Reshaping an antibody against a DUF559 protein

The surface covered by this antibody was mostly helical: one stretch near the start of the target chain, another much further along it, and the loops beside them. It mixed greasy leucines with charged lysines and glutamates. The target was a DUF559 domain-containing protein from a Flavobacteriaceae bacterium, and the sequence used may be just one domain of it.

Target sequence: MRNRSQLELKFILLWKEVEGQPLCEEHRFHEKRKWRFDFAHIEAKVAIEIEGGIWNQSRHTKAVGYIKDCEKYNTALFNGWAVIRLPSHWITEEVLLSVKKLIEERCQTSTQNTGQAP

Starting antibody Fv: VH: EVQLVESGGGLVQPGGSLRLSCSASGFLFSLYKMHWVRQVPGKGLVWISFTNDDGGNTAYADSVRGRFIISRDNAKNTLYLEMNNLRGEDTAVYYCARLFSRNNDWGQGTLVTVSS VL: DIQLTQSPDSLAVSLGERATINCKSSQSLLSDLEGFSYLNWYQQRPGQPPRLLIHWGSDRASGVPDRFSGSGFGTDFTLTITSLQAEDVAIYYCQQTQSRPYTFGQGTKLEIK

In silico complex, binder last:
């Protein structure tokens, strides 16, 4: 059963509005760790993380969360993921259109097997 | 900040042609699909046409399909509407619009009058 | 094409009172997400272009006062304006965005009684 925040619902609605590609929800990207992305395009290795509730955390909880996030997101990067972290004011058409184009570009490069020669 | 400025309206005879322009500023125009919406004076809003971000996907209301051509020039941040075989029923204020939930912007409109 | 019919065509309401405008769709505008519909409300003041008030059936656009609210789902929608102010004199339009052509209702003219 999925529990979706209001920010996640707004993201989903806006992603449909910009005609974004289908995304997997709660995608696990690591063989051994229980890390999940809120939304992911698996072929393109583009992930979207909705950043809510940060202002309600204690100073201690924020520091622990920051360290855990560094580990998670650095590991995702080393595994080839582009991770887009969206606080509420960044859930906009412009940002989502840019993510859509990133997915398109990564899918084109992967599909074409371009050899990368300019 | 965000501005959409229509131009090219005027008086034209039935059967004539006219080209509208919409100059965009204050946002990354090339990222966004754009629309034309018209309004007969004293009447309601009618959606006319749409183009996607690069101009490769367009759609039209039945009342204008085959007569109107939407296009864009992303290098000039400009949206166009070429109107051919104009009829009296095409008399309206024409709006250029960005119709997204969080980015909903309209120009001031340009009046097209089709009359003998 | 999806047809939208607004009622009433016009109404007059006293300052500070409540105005209610209805929009009925010929087809369901329900989205895949529960509680959301592909229905927008616009305000058009005299001599101005339209202004988005409500999107997704009930979500207020940025900068729109709390006295504007949208409700309904599927085929029957309502725009409610509480504590009516002089600046609310305008024509109000519903619009569907479920499928092209993105049709508008015929408009409802709101006046001060």
């Amino acid at each position: 059963m999925r529990n979706r925040s209001q920010l996640e619902l707004k993201f989903i609605l806006l992603w449909k509005e910009v005609e974004g590609q289908p995304l997997c929800e709660e995608h696990r990207f690591h063989e051994k760790r229980k890390w999940r992305f809120d939304f992911a395009h698996i072929e393109a290795k583009v992930a979207i993380e909705i950043e809510g509730g940060i202002w309600n955390q204690s100073r201690h909880t924020k520091a622990v969360g920051y360290i855990k996030d560094c580990e998670k997101y650095n590991t995702a990067l080393f595994n080839g993921w582009a991770v887009i972290r969206l606080p509420s004011h960044w859930i906009t058409e412009e940002v989502l259109l840019s993510v859509k184009k990133l997915i398109e570009e990564r899918c084109q490069t992967s599909t074409q097997n371009t050899g990368q020669a300019p | 900040e965000v501005q959409l400025v229509e131009s090219g309206g005027g008086l034209v005879q039935p059967g004539g042609s006219l080209r509208l322009s919409c100059s965009a500023s204050g946002f990354l125009f090339s990222l966004y699909k754009m629309h034309w919406v018209r309004q007969v004076p004293g009447k309601g809003l009618v959606w006319i046409s749409f183009t996607n971000d690069d101009g490769g996907n367009t759609a039209y209301a039945d009342s204008v399909r085959g007569r109107f051509i939407i296009s864009r020039d992303n290098a000039k941040n400009t949206l166009y509407l070429e109107m051919n075989n104009l009829r009296g029923e095409d008399t309206a204020v024409y709006y250029c619009a960005r119709l997204f939930s969080r980015n909903n912007d309209w120009g001031q409109g340009t009046l097209v009058t089709v009359s003998s | 094409d999806i047809q939208l019919t607004q009622s009433p065509d016009s109404l007059a309401v006293s300052l500070g009172e409540r105005a209610t405008i209805n929009c009925k769709s010929s087809q369901s505008l329900l989205s895949d997400l529960e509680g959301f519909s592909y229905l927008n409300w616009y305000q058009q003041r005299p001599g101005q272009p339209p202004r988005l008030l409500i999107h997704w059936g009930s979500d207020r656009a940025s900068g729109v006062p709390d006295r504007f609210s949208g409700s309904g789902f599927g085929t029957d929608f309502t725009l409610t304006i509480t504590s009516l102010q002089a600046e609310d004199v305008a024509i109000y339009y519903c619009q569907q965005t479920q499928s092209r052509p993105y049709t508008f209702g015929q408009g409802t003219k709101l006046e001060i009684k």

Every structure and binding outcome here came from computation, and none was measured in a lab. At each step a script mutated the template, meaning the best design so far, and the variant was compared with it. Antibody residues carry a VH or VL label and are numbered sequentially along each chain. Unlabelled residues belong to the target.

Step 1 combined VH p.Phe100Leu + VL p.Glu34Lys + VL p.Phe36Tyr. VH Phe100, in CDR-H3, lay against Glu17, Val18 and Glu93. In CDR-L1, VL Phe36 rested on Leu9 and Leu13, while VL Glu34 had no steady partner. The variant was a poorer predicted binder and was dropped. It could not be placed on the target with confidence. Losing a ring that spanned both helical stretches may have hurt, but the three mutations could not be judged separately.

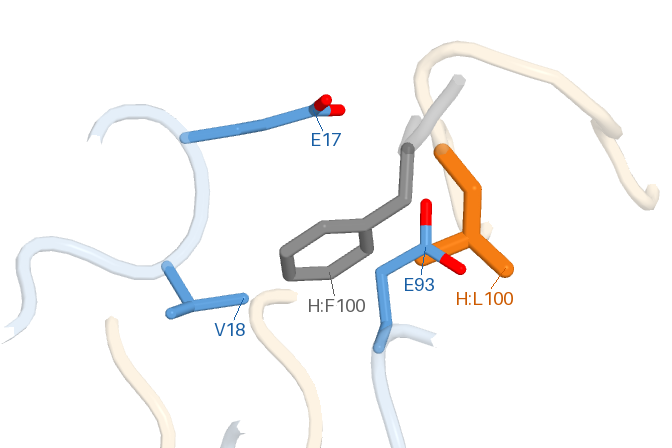
VH p.Phe100Leu near Glu17, Val18 and Glu93, with the variant laid onto the template's pose, the old side chain in gray, the new one in orange and target residues in blue. Throughout, dashed lines are the polar contacts of just the one model drawn; the discussion ignores those that don't recur across predictions.

Step 2 made VL p.Phe36Leu alone, replacing the ring on Leu9 and Leu13. This too gave a poorer predicted binder, and the template stood. No reliable pose emerged. Leucine is hydrophobic but smaller and not flat, so the two target leucines probably needed the broad face of an aromatic ring.

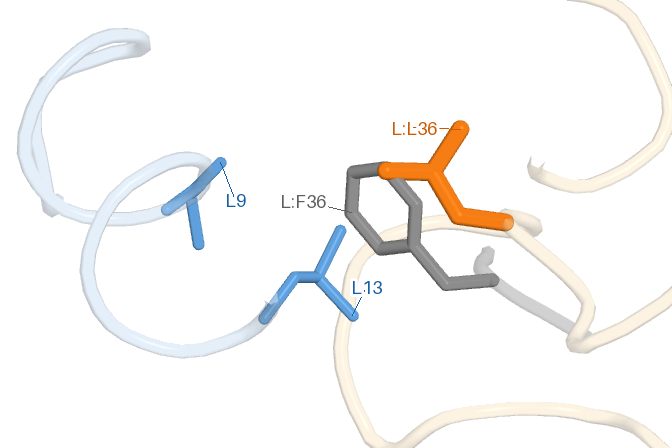
VL p.Phe36Leu beside Leu9 and Leu13.

Step 3 was VH p.Leu31Pro, in CDR-H1, where the leucine touched Leu97 and Lys101. The result was a better predicted binder and became the template. Proline kept only the Leu97 contact. Elsewhere, VH Asn103 gained a hydrogen bond to Glu94, VL Phe36 reached Lys10, and VH Arg102 no longer sat close to that lysine's like charge, although VH Tyr32 lost its bond to the Glu94 backbone. Proline restricts the backbone, and it may have settled the loop in a shape that suited its neighbours.

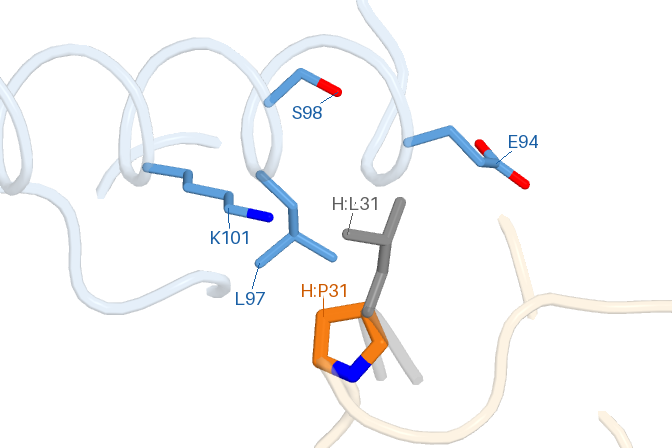
VH p.Leu31Pro with Glu94, Leu97, Ser98 and Lys101.

Step 4 introduced VL p.Leu33Asp at a CDR-L1 residue that leaned on Leu9, Ile12 and Leu13. A poorer predicted binder came out, so the leucine stayed. The model found no convincing placement for the variant. With the loop as it then stood, the mutation likely removed needed cover from three hydrophobic side chains and offered them a charge instead.

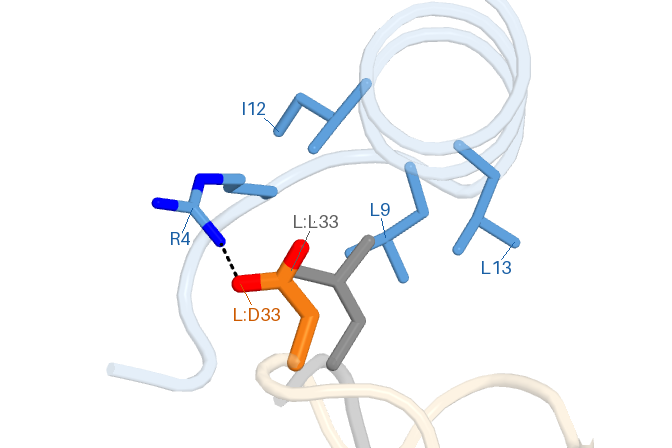
VL p.Leu33Asp with Arg4, Leu9, Ile12 and Leu13.

Step 5 returned to CDR-H3 with VH p.Arg102Leu. The arginine packed against Leu14 and Glu93, and its backbone hydrogen-bonded to Glu93. The variant was a better predicted binder and was carried forward. Leucine preserved all of those contacts. VL Tyr38 gained a contact with Lys16, while VL Phe36 lost touch with Lys10 and VL Asp59 lost its salt bridge to it. The position seemed to call for nonpolar packing on Leu14, which leucine could supply without the cost of partly burying a charge.

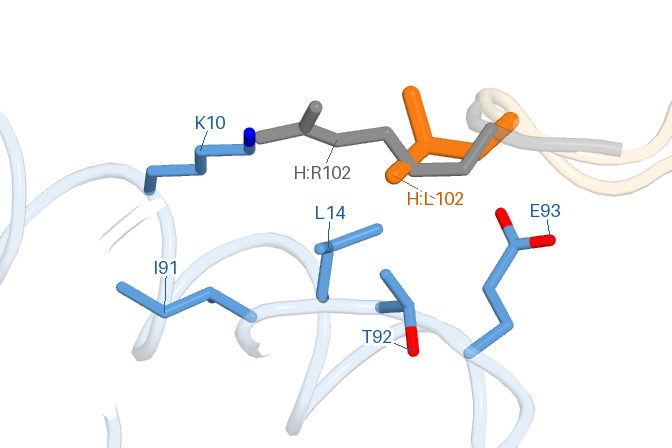
VH p.Arg102Leu among Lys10, Leu14, Ile91, Thr92 and Glu93.

Step 6 was VH p.Pro31Trp + VH p.Leu102Phe + VH p.Asn103Lys. The proline touched Leu97, the leucine met Leu14 and Glu93, and the asparagine hydrogen-bonded to Glu93 and Glu94. This was a far poorer predicted binder and was discarded. VH Trp31 lay on Ser98 and Lys101, VH Phe102 kept only Leu14, and VH Lys103 found no steady partner despite the nearby acids. VH Phe100 traded Glu17 and Val18 for Leu97, and a salt bridge gained between VH Asp53 and Lys101 did not compensate. Together, the larger side chains probably disrupted the fit of CDR-H3 around Glu93.

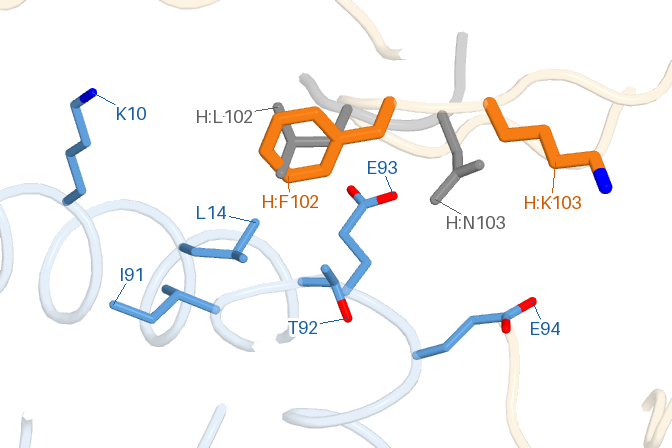
VH p.Leu102Phe + VH p.Asn103Lys with Lys10, Leu14, Ile91, Thr92, Glu93 and Glu94.

Step 7 brought together VH p.Tyr32Phe + VL p.Glu34Thr + VL p.Phe36Tyr. VH Tyr32 hydrogen-bonded to Glu94 and touched Leu97, VL Glu34 still had no regular contact, and VL Phe36 covered Leu9 and Leu13. The combination proved a better predicted binder and took over as template. VH Phe32 packed on Glu94 and Leu97, VL Thr34 met Leu9, Ile12 and Leu13, and VL Tyr36 kept the ring's contacts while adding a hydrogen bond to Gln6. VL Leu33 left Leu9 and Leu13 and bonded to Arg4 through its backbone. Better coverage of the helix by CDR-L1 was a plausible reason, though no single mutation could be credited. The same tyrosine had appeared in step 1, so it was evidently acceptable in different company.

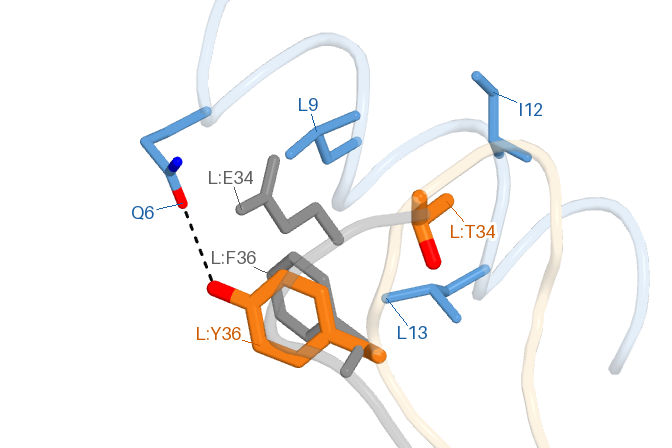
VL p.Phe36Tyr + VL p.Glu34Thr against Gln6, Leu9, Ile12 and Leu13.

Step 8 tested VH p.Ser101Asp. The serine's backbone hydrogen-bonded to both Glu17 and Glu93, and its hydroxyl bonded to Glu17. The change made for a poorer predicted binder and was not kept. Aspartate retained the backbone bonds but put a negative charge beside Glu17. VL Trp56 lost its hydrogen bond to that glutamate, and VH Asn103 lost its backbone bond to Glu93. Repulsion was the likely cause, at a spot suited to a small, neutral hydrogen-bond donor.

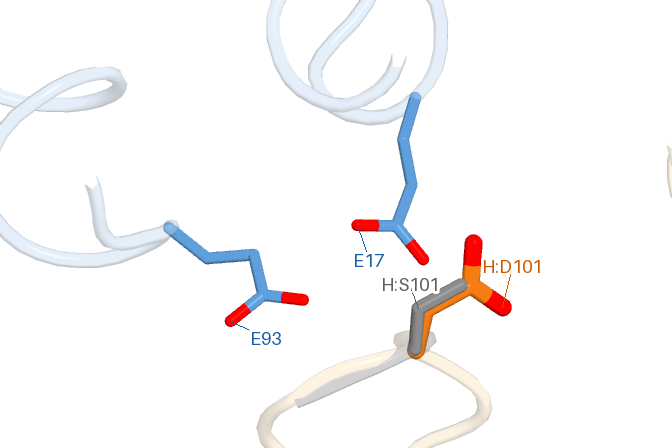
VH p.Ser101Asp with Glu17 and Glu93.

Step 9 changed CDR-L1 with VL p.Ser31Val + VL p.Leu33Asp + VL p.Ser37Asn. VL Ser31 only grazed Leu13, VL Leu33 now touched Ile12 and made its backbone bond to Arg4, and VL Ser37 had no steady contact. The variant was a better predicted binder, and all three mutations were kept. VL Val31 packed on Leu13 and Lys16, VL Asp33 formed a salt bridge with Arg4, and VL Asn37 stayed unengaged. VL Asp32 paired with Lys16, and VL Tyr38 gained contacts with Glu17 and the Leu13 backbone, while VL Thr34 let go of Ile12 and Leu13. The contrast with step 4 suggested that context mattered: once neighbours covered the hydrophobic patch, VL position 33 may have been free to carry a charge.

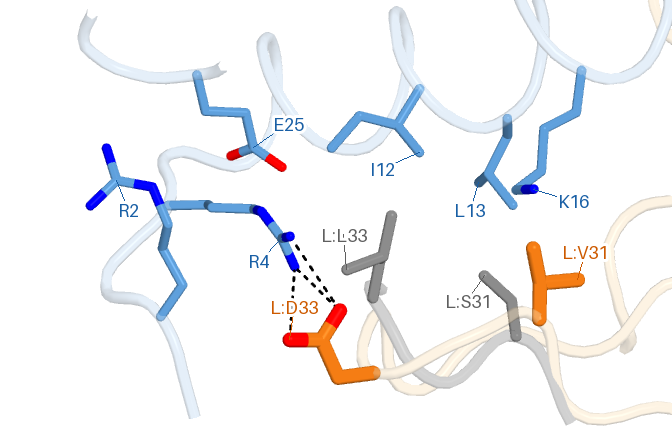
VL p.Leu33Asp + VL p.Ser31Val with Arg2, Arg4, Ile12, Leu13, Lys16 and Glu25.

Step 10 was VH p.Lys33Thr + VH p.Ser101Arg + VH p.Asn103Tyr + VL p.Tyr38Ser. VH Lys33 formed a salt bridge with Glu19 and bonded to the Glu17 backbone. VH Ser101 and VH Asn103 shared the hydrogen bonds to Glu17, Glu93 and Glu94, and VL Tyr38 lay across Leu13, Lys16 and Glu17. The template easily survived, as this was a far poorer predicted binder. It had no trustworthy pose. Replacing four well-connected residues probably dismantled too much of the polar network, though their shares of the damage were unknown.

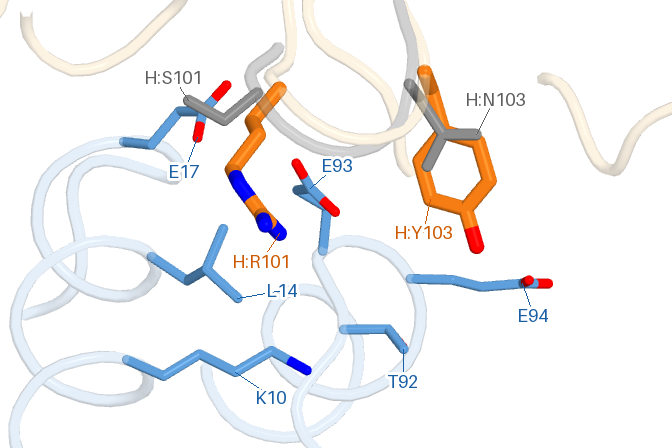
VH p.Ser101Arg + VH p.Asn103Tyr with Lys10, Leu14, Glu17, Thr92, Glu93 and Glu94.

Step 11 combined VH p.Phe100Trp + VH p.Ser101Arg + VL p.Tyr38Arg. All three original residues touched Glu17, and the two in VH also reached Glu93. Again the variant was a far poorer predicted binder and was set aside. Its position on the target was uncertain. Arginines might seem natural partners for glutamates, but this closely packed region may have lacked room for two of them and a larger ring.

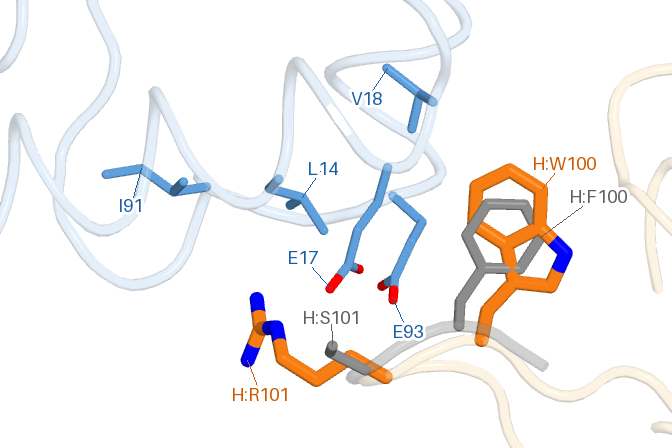
VH p.Ser101Arg + VH p.Phe100Trp with Leu14, Glu17, Val18, Ile91 and Glu93.

Step 12 was VH p.Leu28Thr + VH p.Phe32Trp + VH p.Asn57Lys + VL p.Asp59Thr. Only VH Phe32 had steady contacts at this point, with Glu94 and Leu97. The four together made a better predicted binder, which became the template. VH Trp32 extended the packing to Glu93, and VH Lys57, in CDR-H2, formed a salt bridge with Glu19. Neither threonine engaged the target. The wider ring and the added charge pair were both plausible contributors, but neither was tested alone.

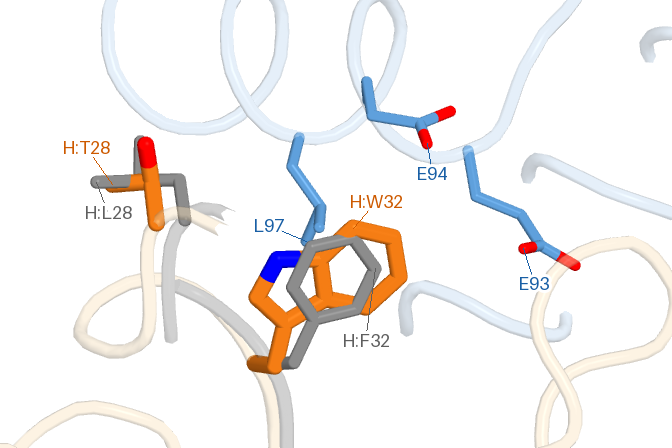
VH p.Phe32Trp + VH p.Leu28Thr with Glu93, Glu94 and Leu97.

Step 13 made VH p.Phe50His, at a CDR-H2 residue that just brushed Glu19. The variant was a roughly equal predicted binder, and the template was retained. Histidine made no steady contact, VH Lys33 lost its bond to the Glu17 backbone, and VH Lys57 lost its salt bridge. The contacts did not explain the tie, although it hinted that those two interactions were dispensable.

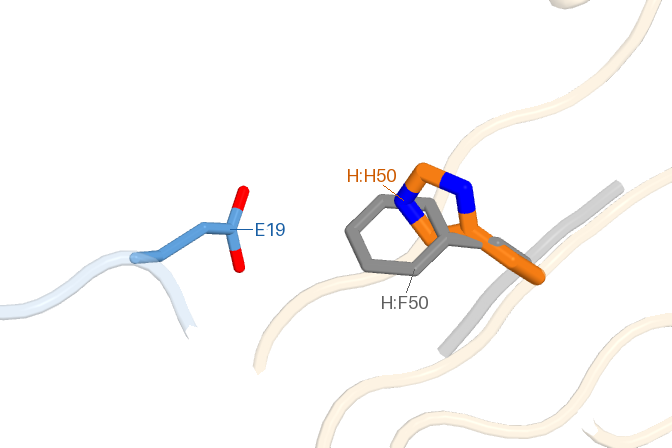
VH p.Phe50His near Glu19.

Step 14 was VL p.Trp56Val, in CDR-L2. The tryptophan covered Lys10, Leu13 and Leu14 and hydrogen-bonded to Glu17. This single change produced a far poorer predicted binder and was rejected. Valine reached only Leu13, and the antibody shifted on the target: VH Pro31 and VH Trp32 both left Leu97, moving to Glu93 and Leu14 respectively. The tryptophan apparently anchored the pose, with a broad ring and a hydrogen-bond donor that valine lacked.

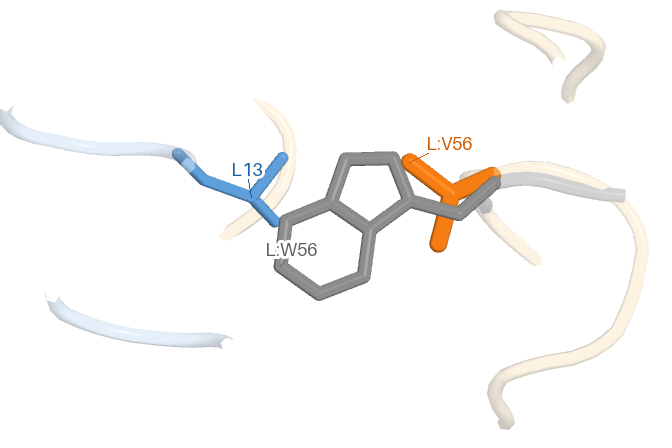
VL p.Trp56Val beside Leu13, with the template laid onto the variant's pose.

Step 15 altered CDR-H1 with VH p.Pro31Tyr + VH p.Trp32His + VH p.Lys33His. The proline touched Leu97, the tryptophan spanned Glu93, Glu94 and Leu97, and the lysine held Glu19 and the Glu17 backbone. The outcome was a poorer predicted binder, leaving the template unchanged. VH Tyr31 lay on Glu94, VH His32 bonded to Glu93, and VH His33 packed on Val18 and Leu97 with a backbone bond to Glu93. These new contacts seemingly did not repay the loss of the lysine's salt bridge and two hydrogen bonds from VH Asn103.

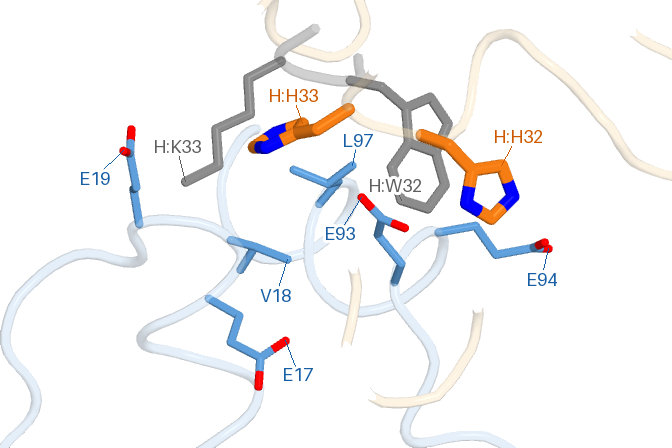
VH p.Lys33His + VH p.Trp32His with Glu17, Val18, Glu19, Glu93, Glu94 and Leu97.

The best design overall was the template from step 12, a far better predicted binder than the start, with a confidently modelled interface. It carried VH p.Leu28Thr + p.Leu31Pro + p.Tyr32Trp + p.Asn57Lys + p.Arg102Leu and VL p.Ser31Val + p.Leu33Asp + p.Glu34Thr + p.Phe36Tyr + p.Ser37Asn + p.Asp59Thr.

Final antibody Fv: VH: EVQLVESGGGLVQPGGSLRLSCSASGFTFSPWKMHWVRQVPGKGLVWISFTNDDGGKTAYADSVRGRFIISRDNAKNTLYLEMNNLRGEDTAVYYCARLFSLNNDWGQGTLVTVSS VL: DIQLTQSPDSLAVSLGERATINCKSSQSLLVDDTGYNYLNWYQQRPGQPPRLLIHWGSTRASGVPDRFSGSGFGTDFTLTITSLQAEDVAIYYCQQTQSRPYTFGQGTKLEIK

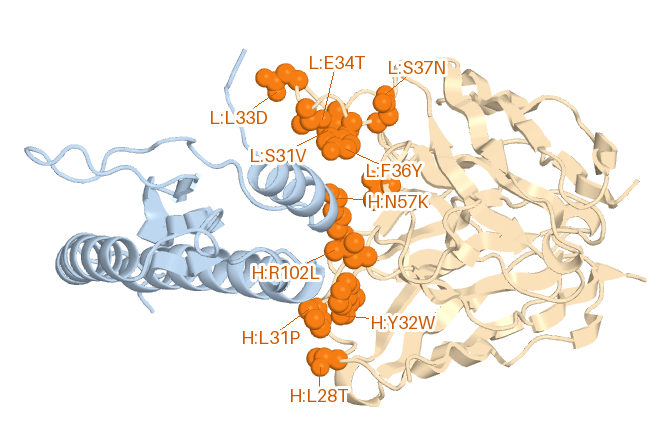
The final complex, with the target in pale blue, the antibody in pale orange and side chains that differ from the start as orange spheres.

For this target, the predictions favored aromatic cover over Leu9, Leu13 and Leu14, most clearly tryptophan at VL 56 and a ring at VL 36, with VL Val31 and VL Tyr38 alongside. Across Glu17, Glu93 and Glu94, they favored a CDR-H3 with phenylalanine at VH 100, leucine at VH 102, and small, neutral hydrogen-bonding side chains at VH 101 and 103. Leu97 was well served by proline at VH 31 and a large ring at VH 32. Charges fitted at the rim, with VL Asp33 facing Arg4, VL Asp32 facing Lys16, and VH Lys33, VH Lys57 and VL Arg100 around Glu19. The predictions argued against shrinking the aromatic anchors, placing an acid beside Glu17, crowding CDR-H3 with several bulky residues, or putting a charge on the hydrophobic patch before neighbouring residues covered it.